# Designing a nanobody against an Immunity protein 63 domain-containing protein

Target sequence: MALEVSPELREILREPFGGGEGNPGFSFREIEFIIADRKLLLVGVAKISYQGSDETWRIPLSFEEEDYRAALASSPRPALEWFAMVVRENVIEWWHTRRLEPNMPFPARRLA

Starting nanobody, numbered sequentially along its chain: EVQLVESGGGLVQAGGSLRLSCVASGIYDSDSFLAWYRQPPGNERDWVATIEDTTTMYADSVKGRFTVSRDNAKNTLYLQMNSLEPEDTATYYCWDMDNAIWGQGTLVTVSS

A model of the two together, with the target as the first chain:
């Protein structure tokens, strides 16, 4: 029986985030969830706005089952919101380093 | 503007093989995040396989039977499908995440 990511999670993640002092604003244009080999691969195409400049990046994040269990279709809304917060924190952290992070199975790529 | 055109679908007996092609017309991005999805009759579209650069991933249901690859010189994505089963009957779509573009699909029917 295939595990499914909650459809609500995509809606939660479409909300723009970041934008505080010293951080860019982020918004996902596309988000894809792939569960394989007991991992969740989340790939997002995000518009990143910082100091009047816009960039578009494809950013992959990988989560182990103990973490992505919160993202499944059976999960209650507070668990989905917690997981969305984790995703957002990982994207912001990546932006500050611009490097391959341990939970990225392949590098982020600038698209525009 | 980029368009994706699938081909290679058809009727095949269980245990048989097919190779699907997806050709990008017009402008292409050779480093695109590319995927195959399928939609069985009366069901939702399901992820099949993904390729990014040299990284490939497969749904558990097709692992070991299907192989995704691409020929960047021809702007073509391939799906080699072996040991086909009736459950593989579906319309197969290619997807380019970076451009947010789907192909129109190619029908694969696997008879028992």

All structures and binding outcomes here are computed predictions, not measurements.

## CDR1 and CDR2 at the target's arginines

Problem: The binder's Ser32 grazes target Arg58, while its Glu52 forms salt bridges with target Arg58 and Arg109 and rests on Phe106. What does S32Q+E52W do?

Solution: Predicted affinity decreases, so the starting design stays. Gln32 makes only glancing contact. Trp52 lies against target Leu41 and Phe106 without the salt bridges, and binder Asp29 now pairs with Arg109. Tryptophan may be too bulky here, but the substitutions' effects cannot be separated.

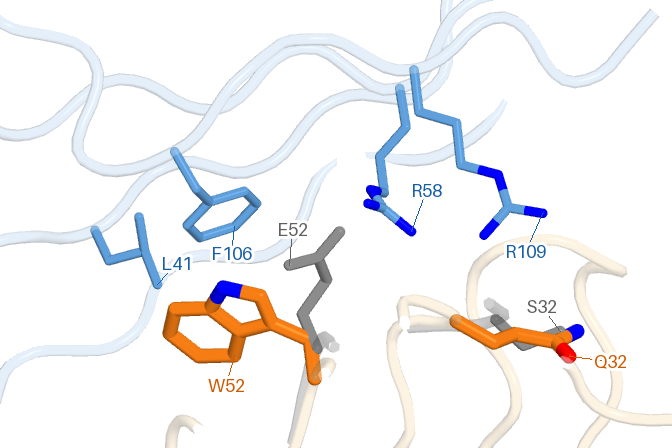
S32Q+E52W, with old side chains in gray, new ones in orange, and target Leu41, Arg58, Phe106 and Arg109 in blue. These views use one predicted model apiece and draw its polar contacts as dashes; the text follows the consensus of the predictions, so the two can differ.

## CDR3 and its neighbors on the target's strands

Problem: In CDR3, binder Ala100 sits against target Glu30. How does A100I fare?

Solution: The design is predicted to bind more weakly. Ile100 still meets Glu30, but the backbone hydrogen bond between binder Asp98 and target Arg29 disappears. The branched side chain may crowd the loop.

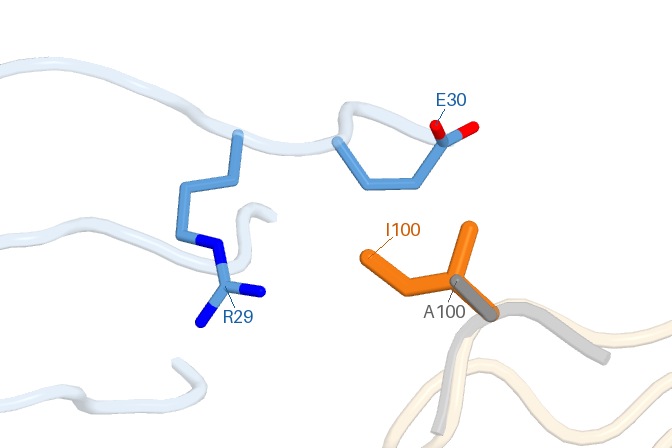
A100I beside target Arg29 and Glu30.

Problem: Leucine branches farther from the backbone. What happens at the same Glu30 contact with A100L?

Solution: Predicted affinity again decreases from the start. Leu100 keeps the contact and the same hydrogen bond is lost, suggesting that size matters more than branch position.

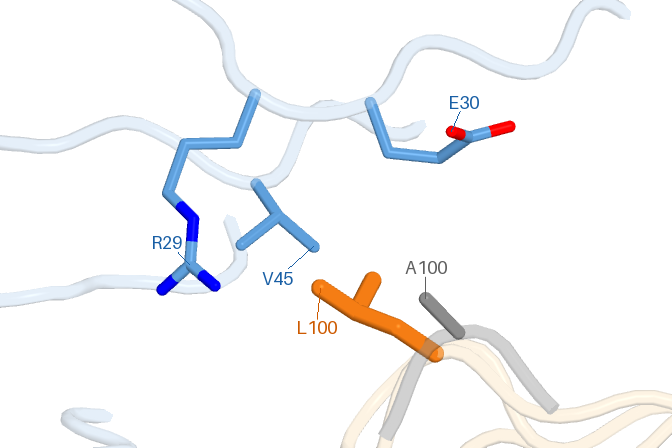
A100L with target Arg29, Glu30 and Val45.

Problem: Binder Tyr58, in CDR2, brushes target Ala36, and binder Ala100 faces the acidic Glu30. What follows from Y58F+A100K?

Solution: This design is predicted to bind far more weakly, and it cannot be placed reliably on the target. Lysine could complement the acid yet be too long for the site, although Y58F may also contribute.

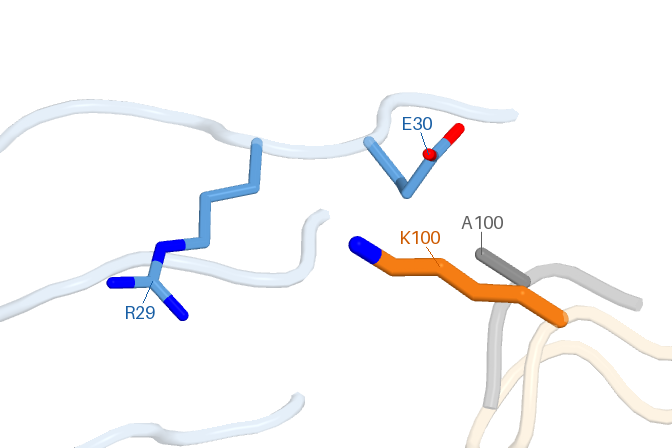
A100K near target Arg29 and Glu30.

Problem: What if A100Y replaces the methyl group against target Glu30 with an aromatic side chain?

Solution: The nanobody is predicted to bind more weakly than the start. Tyr100 touches Glu30 and the hydrogen bond to target Arg29 survives, so losing that bond cannot explain every result here. A preference for a small residue fits them all.

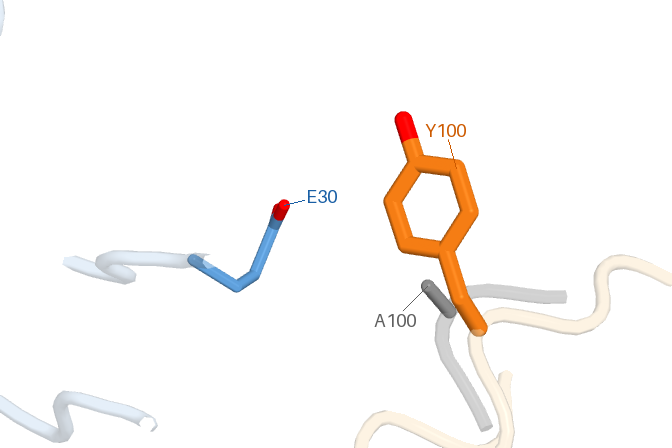
A100Y next to target Glu30.

Problem: Binder Asp98 makes a salt bridge with target Arg58, a backbone hydrogen bond with Arg29 and contact with Leu111. Binder Tyr58 skims target Ala36. What comes of Y58V+D98A?

Solution: Predicted affinity decreases sharply, with no dependable binding arrangement. Removing the charge that pairs with Arg58 is a plausible cause, though this design does not isolate it.

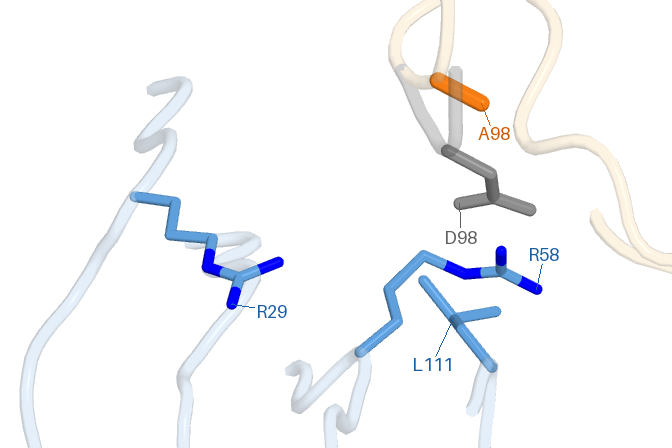
D98A among target Arg29, Arg58 and Leu111.

Problem: Trp95 of the binder's CDR3 leans on target Glu32. What is the effect of W95V?

Solution: There is a large decrease in predicted affinity, and the complex is too uncertain to show new contacts. Valine probably cannot fill the space of the broad indole ring.

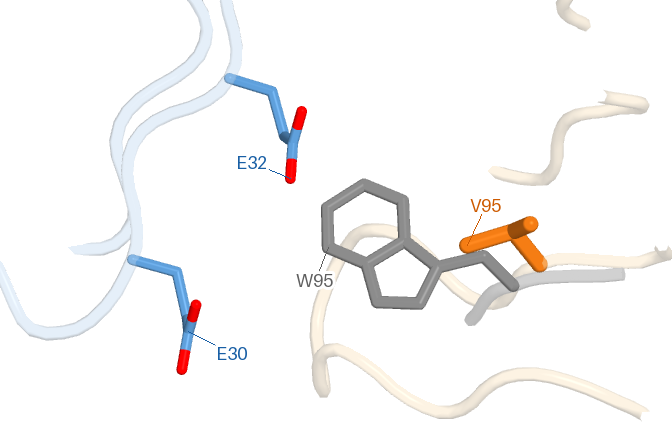
W95V with target Glu30 and Glu32.

Problem: Binder Met97 lies across target Glu30, Val43, Gly44 and Val45, while binder Ser32 just reaches target Arg58. How does S32D+M97Y compare with the start?

Solution: It is predicted to bind much more weakly and finds no convincing placement. A rigid ring may not fit where flexible methionine does, but the added acid could also matter.

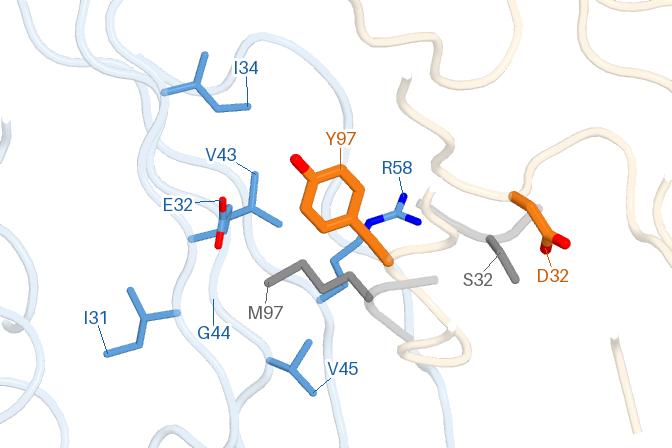
S32D+M97Y with target residues including Val43, Gly44, Val45 and Arg58.

Problem: In CDR1, binder Phe33 nestles against target Val43, Arg58 and Phe106, sharing Val43 with binder Met97. What does F33D+M97Y do?

Solution: Predicted affinity decreases steeply, leaving no trustworthy contacts to read. Either a charge on a largely nonpolar patch or crowding at position 97 could be responsible. The start remains the best design so far.

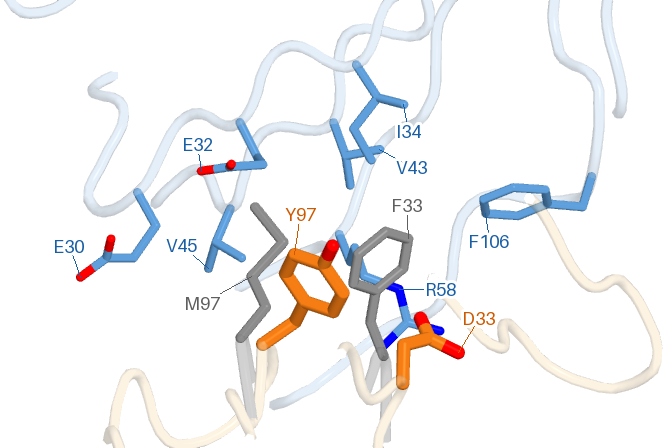
F33D+M97Y laid onto the earlier design's pose, with target Glu30, Val43, Val45, Arg58 and Phe106.

Problem: Consider binder Met97 alone, on target Glu30 and the stretch from Val43 to Val45. What does M97L bring?

Solution: The design is predicted to bind more tightly and becomes the best design so far. Leu97 leaves target Gly44 but keeps the other contacts and reaches Glu32 and Arg58, while binder Trp95 gains a hydrogen bond to Glu32. Compact, hydrophobic leucine seems to fit this surface better. M97L is carried forward.

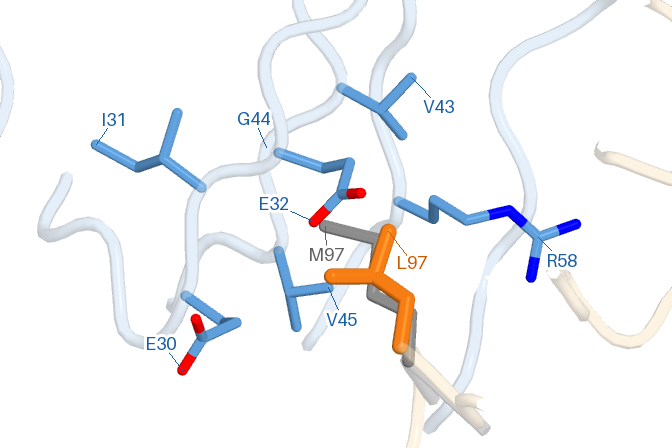
M97L amid target Glu30, Glu32, Val43, Gly44, Val45 and Arg58.

## The loops around target Arg58 and Phe106

Problem: Binder Glu52 pairs with target Arg58 and Arg109 and touches Phe106. What happens when E52D keeps the charge on a shorter side chain?

Solution: Against the M97L design, predicted affinity decreases greatly. Asp52 retains Phe106 but loses the salt bridges, and binder Phe33 picks up target Ile34. The likely cost is an unpaired charge beside a nonpolar ring, partly deprived of water with nothing in return.

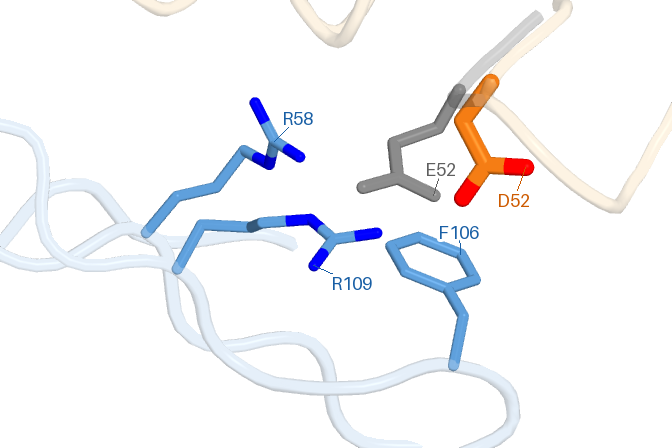
E52D with target Arg58, Phe106 and Arg109.

Problem: Binder Asp98 engages target Arg29, Arg58 and Leu111. How does the nonpolar substitution D98M fare?

Solution: This design is predicted to bind far more weakly than the best design so far, and its position on the target is unresolved. As a lone substitution, it supports the importance of Asp98, probably as a charge partner for Arg58.

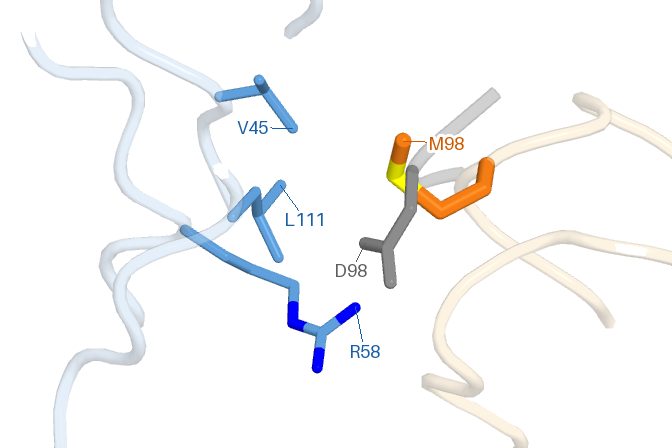
D98M near target Val45, Arg58 and Leu111.

Problem: Return to binder Phe33, against target Val43, Arg58 and Phe106. What does F33D do as the only change to the M97L design?

Solution: A large decrease in predicted affinity follows, and no reliable complex emerges. Even with an arginine nearby, a small acid apparently cannot replace the ring's packing.

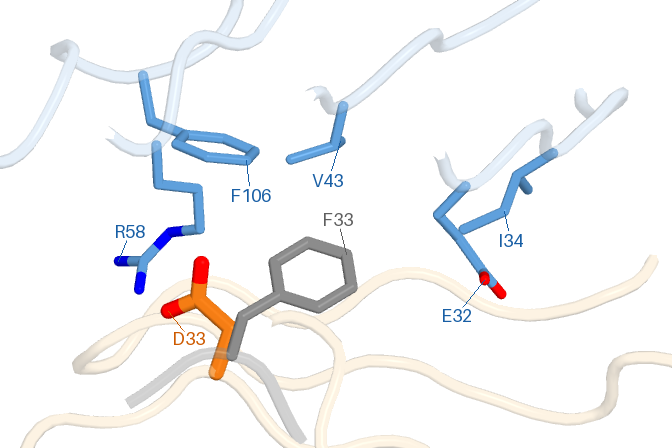
F33D laid onto the earlier design's pose, with target Glu32, Ile34, Val43, Arg58 and Phe106.

Problem: F33Y adds a hydroxyl to that same ring on target Val43, Arg58 and Phe106. Which way does the prediction move?

Solution: Predicted affinity increases, making F33Y+M97L the best design so far. Tyr33 preserves the ring's contacts and also touches and hydrogen-bonds to target Glu32, while binder Asp53 gains a salt bridge with target Arg109. The benefit plausibly comes from giving Glu32 a donor without sacrificing packing.

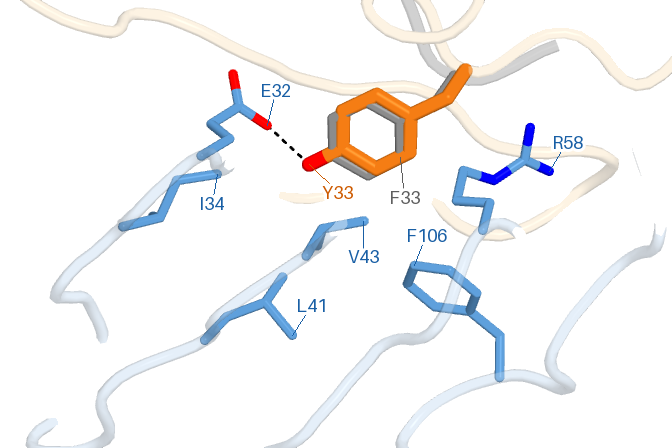
F33Y with target residues including Glu32, Val43, Arg58 and Phe106.

Problem: Binder Tyr33 now bonds to target Glu32 and contacts Val43, Arg58 and Phe106. What about the aliphatic substitution Y33I?

Solution: The design is predicted to bind much more weakly, with no well-defined placement, so tyrosine stays. Hydrophobicity alone seems insufficient, as isoleucine lacks the ring's reach and flat face as well as the hydroxyl.

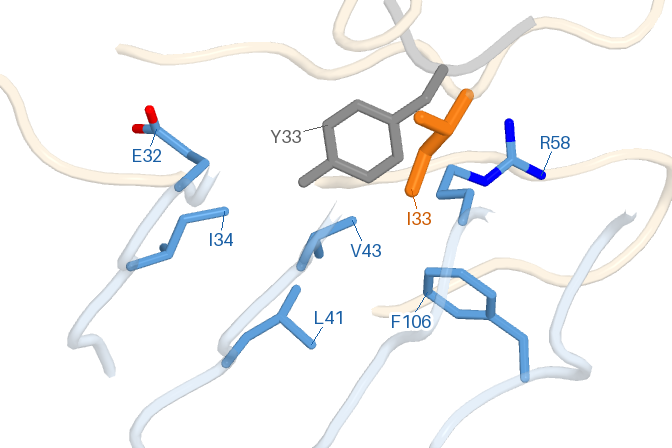
Y33I with target residues including Glu32, Val43, Arg58 and Phe106.

Problem: In CDR2, binder Glu52 rests on target Arg58 and Phe106 and forms salt bridges with Arg58 and Arg109. Binder Met57 lies on target Leu41. What results from E52V+M57L?

Solution: The design is predicted to bind more tightly than F33Y+M97L, and both substitutions are kept. Val52 contacts only Phe106, and Leu57 lightly brushes target Ile34 and Leu41. Target Arg109 loses its salt bridge with binder Asp53 but gains one with binder Asp29, plus a backbone hydrogen bond with binder Asp31. A small neutral residue may suit Phe106 while CDR1 satisfies Arg109, though neither substitution can be credited alone.

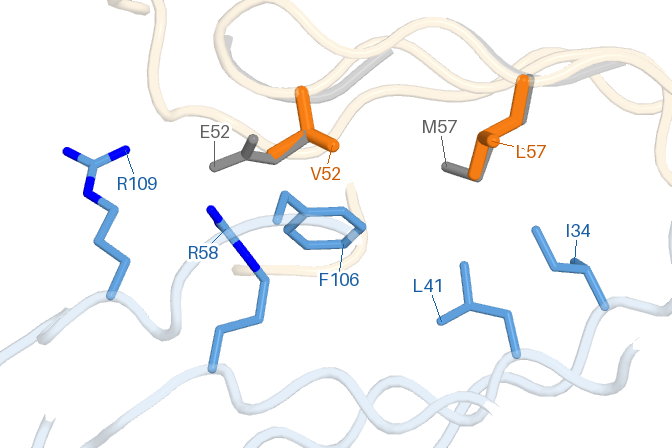
E52V+M57L with target Ile34, Leu41, Arg58, Phe106 and Arg109.

## The whole interface

The best design overall is F33Y+E52V+M57L+M97L. It is predicted to bind far more tightly than the start, and its interface is modelled with confidence.

Final sequence: EVQLVESGGGLVQAGGSLRLSCVASGIYDSDSYLAWYRQPPGNERDWVATIVDTTTLYADSVKGRFTVSRDNAKNTLYLQMNSLEPEDTATYYCWDLDNAIWGQGTLVTVSS

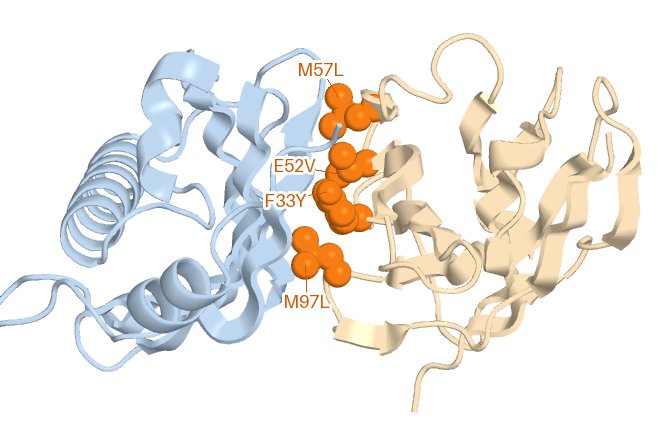
The final complex, with the target in pale blue, the binder in pale orange and the side chains that differ from the start as orange spheres.

The predictions favor a binder that covers the target's Val43, Val45 and Phe106 with well-fitted side chains: tyrosine at 33, leucine at 97 and, at least alongside Leu57, valine at 52. Framework Trp47 extends the packing to target Ile34 and Ala36.

They also favor partners for the surrounding charges. Binder Tyr33, Tyr37 and Trp95 hydrogen-bond to target Glu32, binder Asp98 pairs with target Arg58, and binder Asp29 and Asp31 pair with target Arg109.

On the binder, they argue against enlarging Ala100, removing the rings at 33 or 95, neutralizing Asp98 or leaving a short, unpaired acid at 52. Tyrosine at 97 and tryptophan at 52 also look unfavorable, though each appears only alongside another substitution.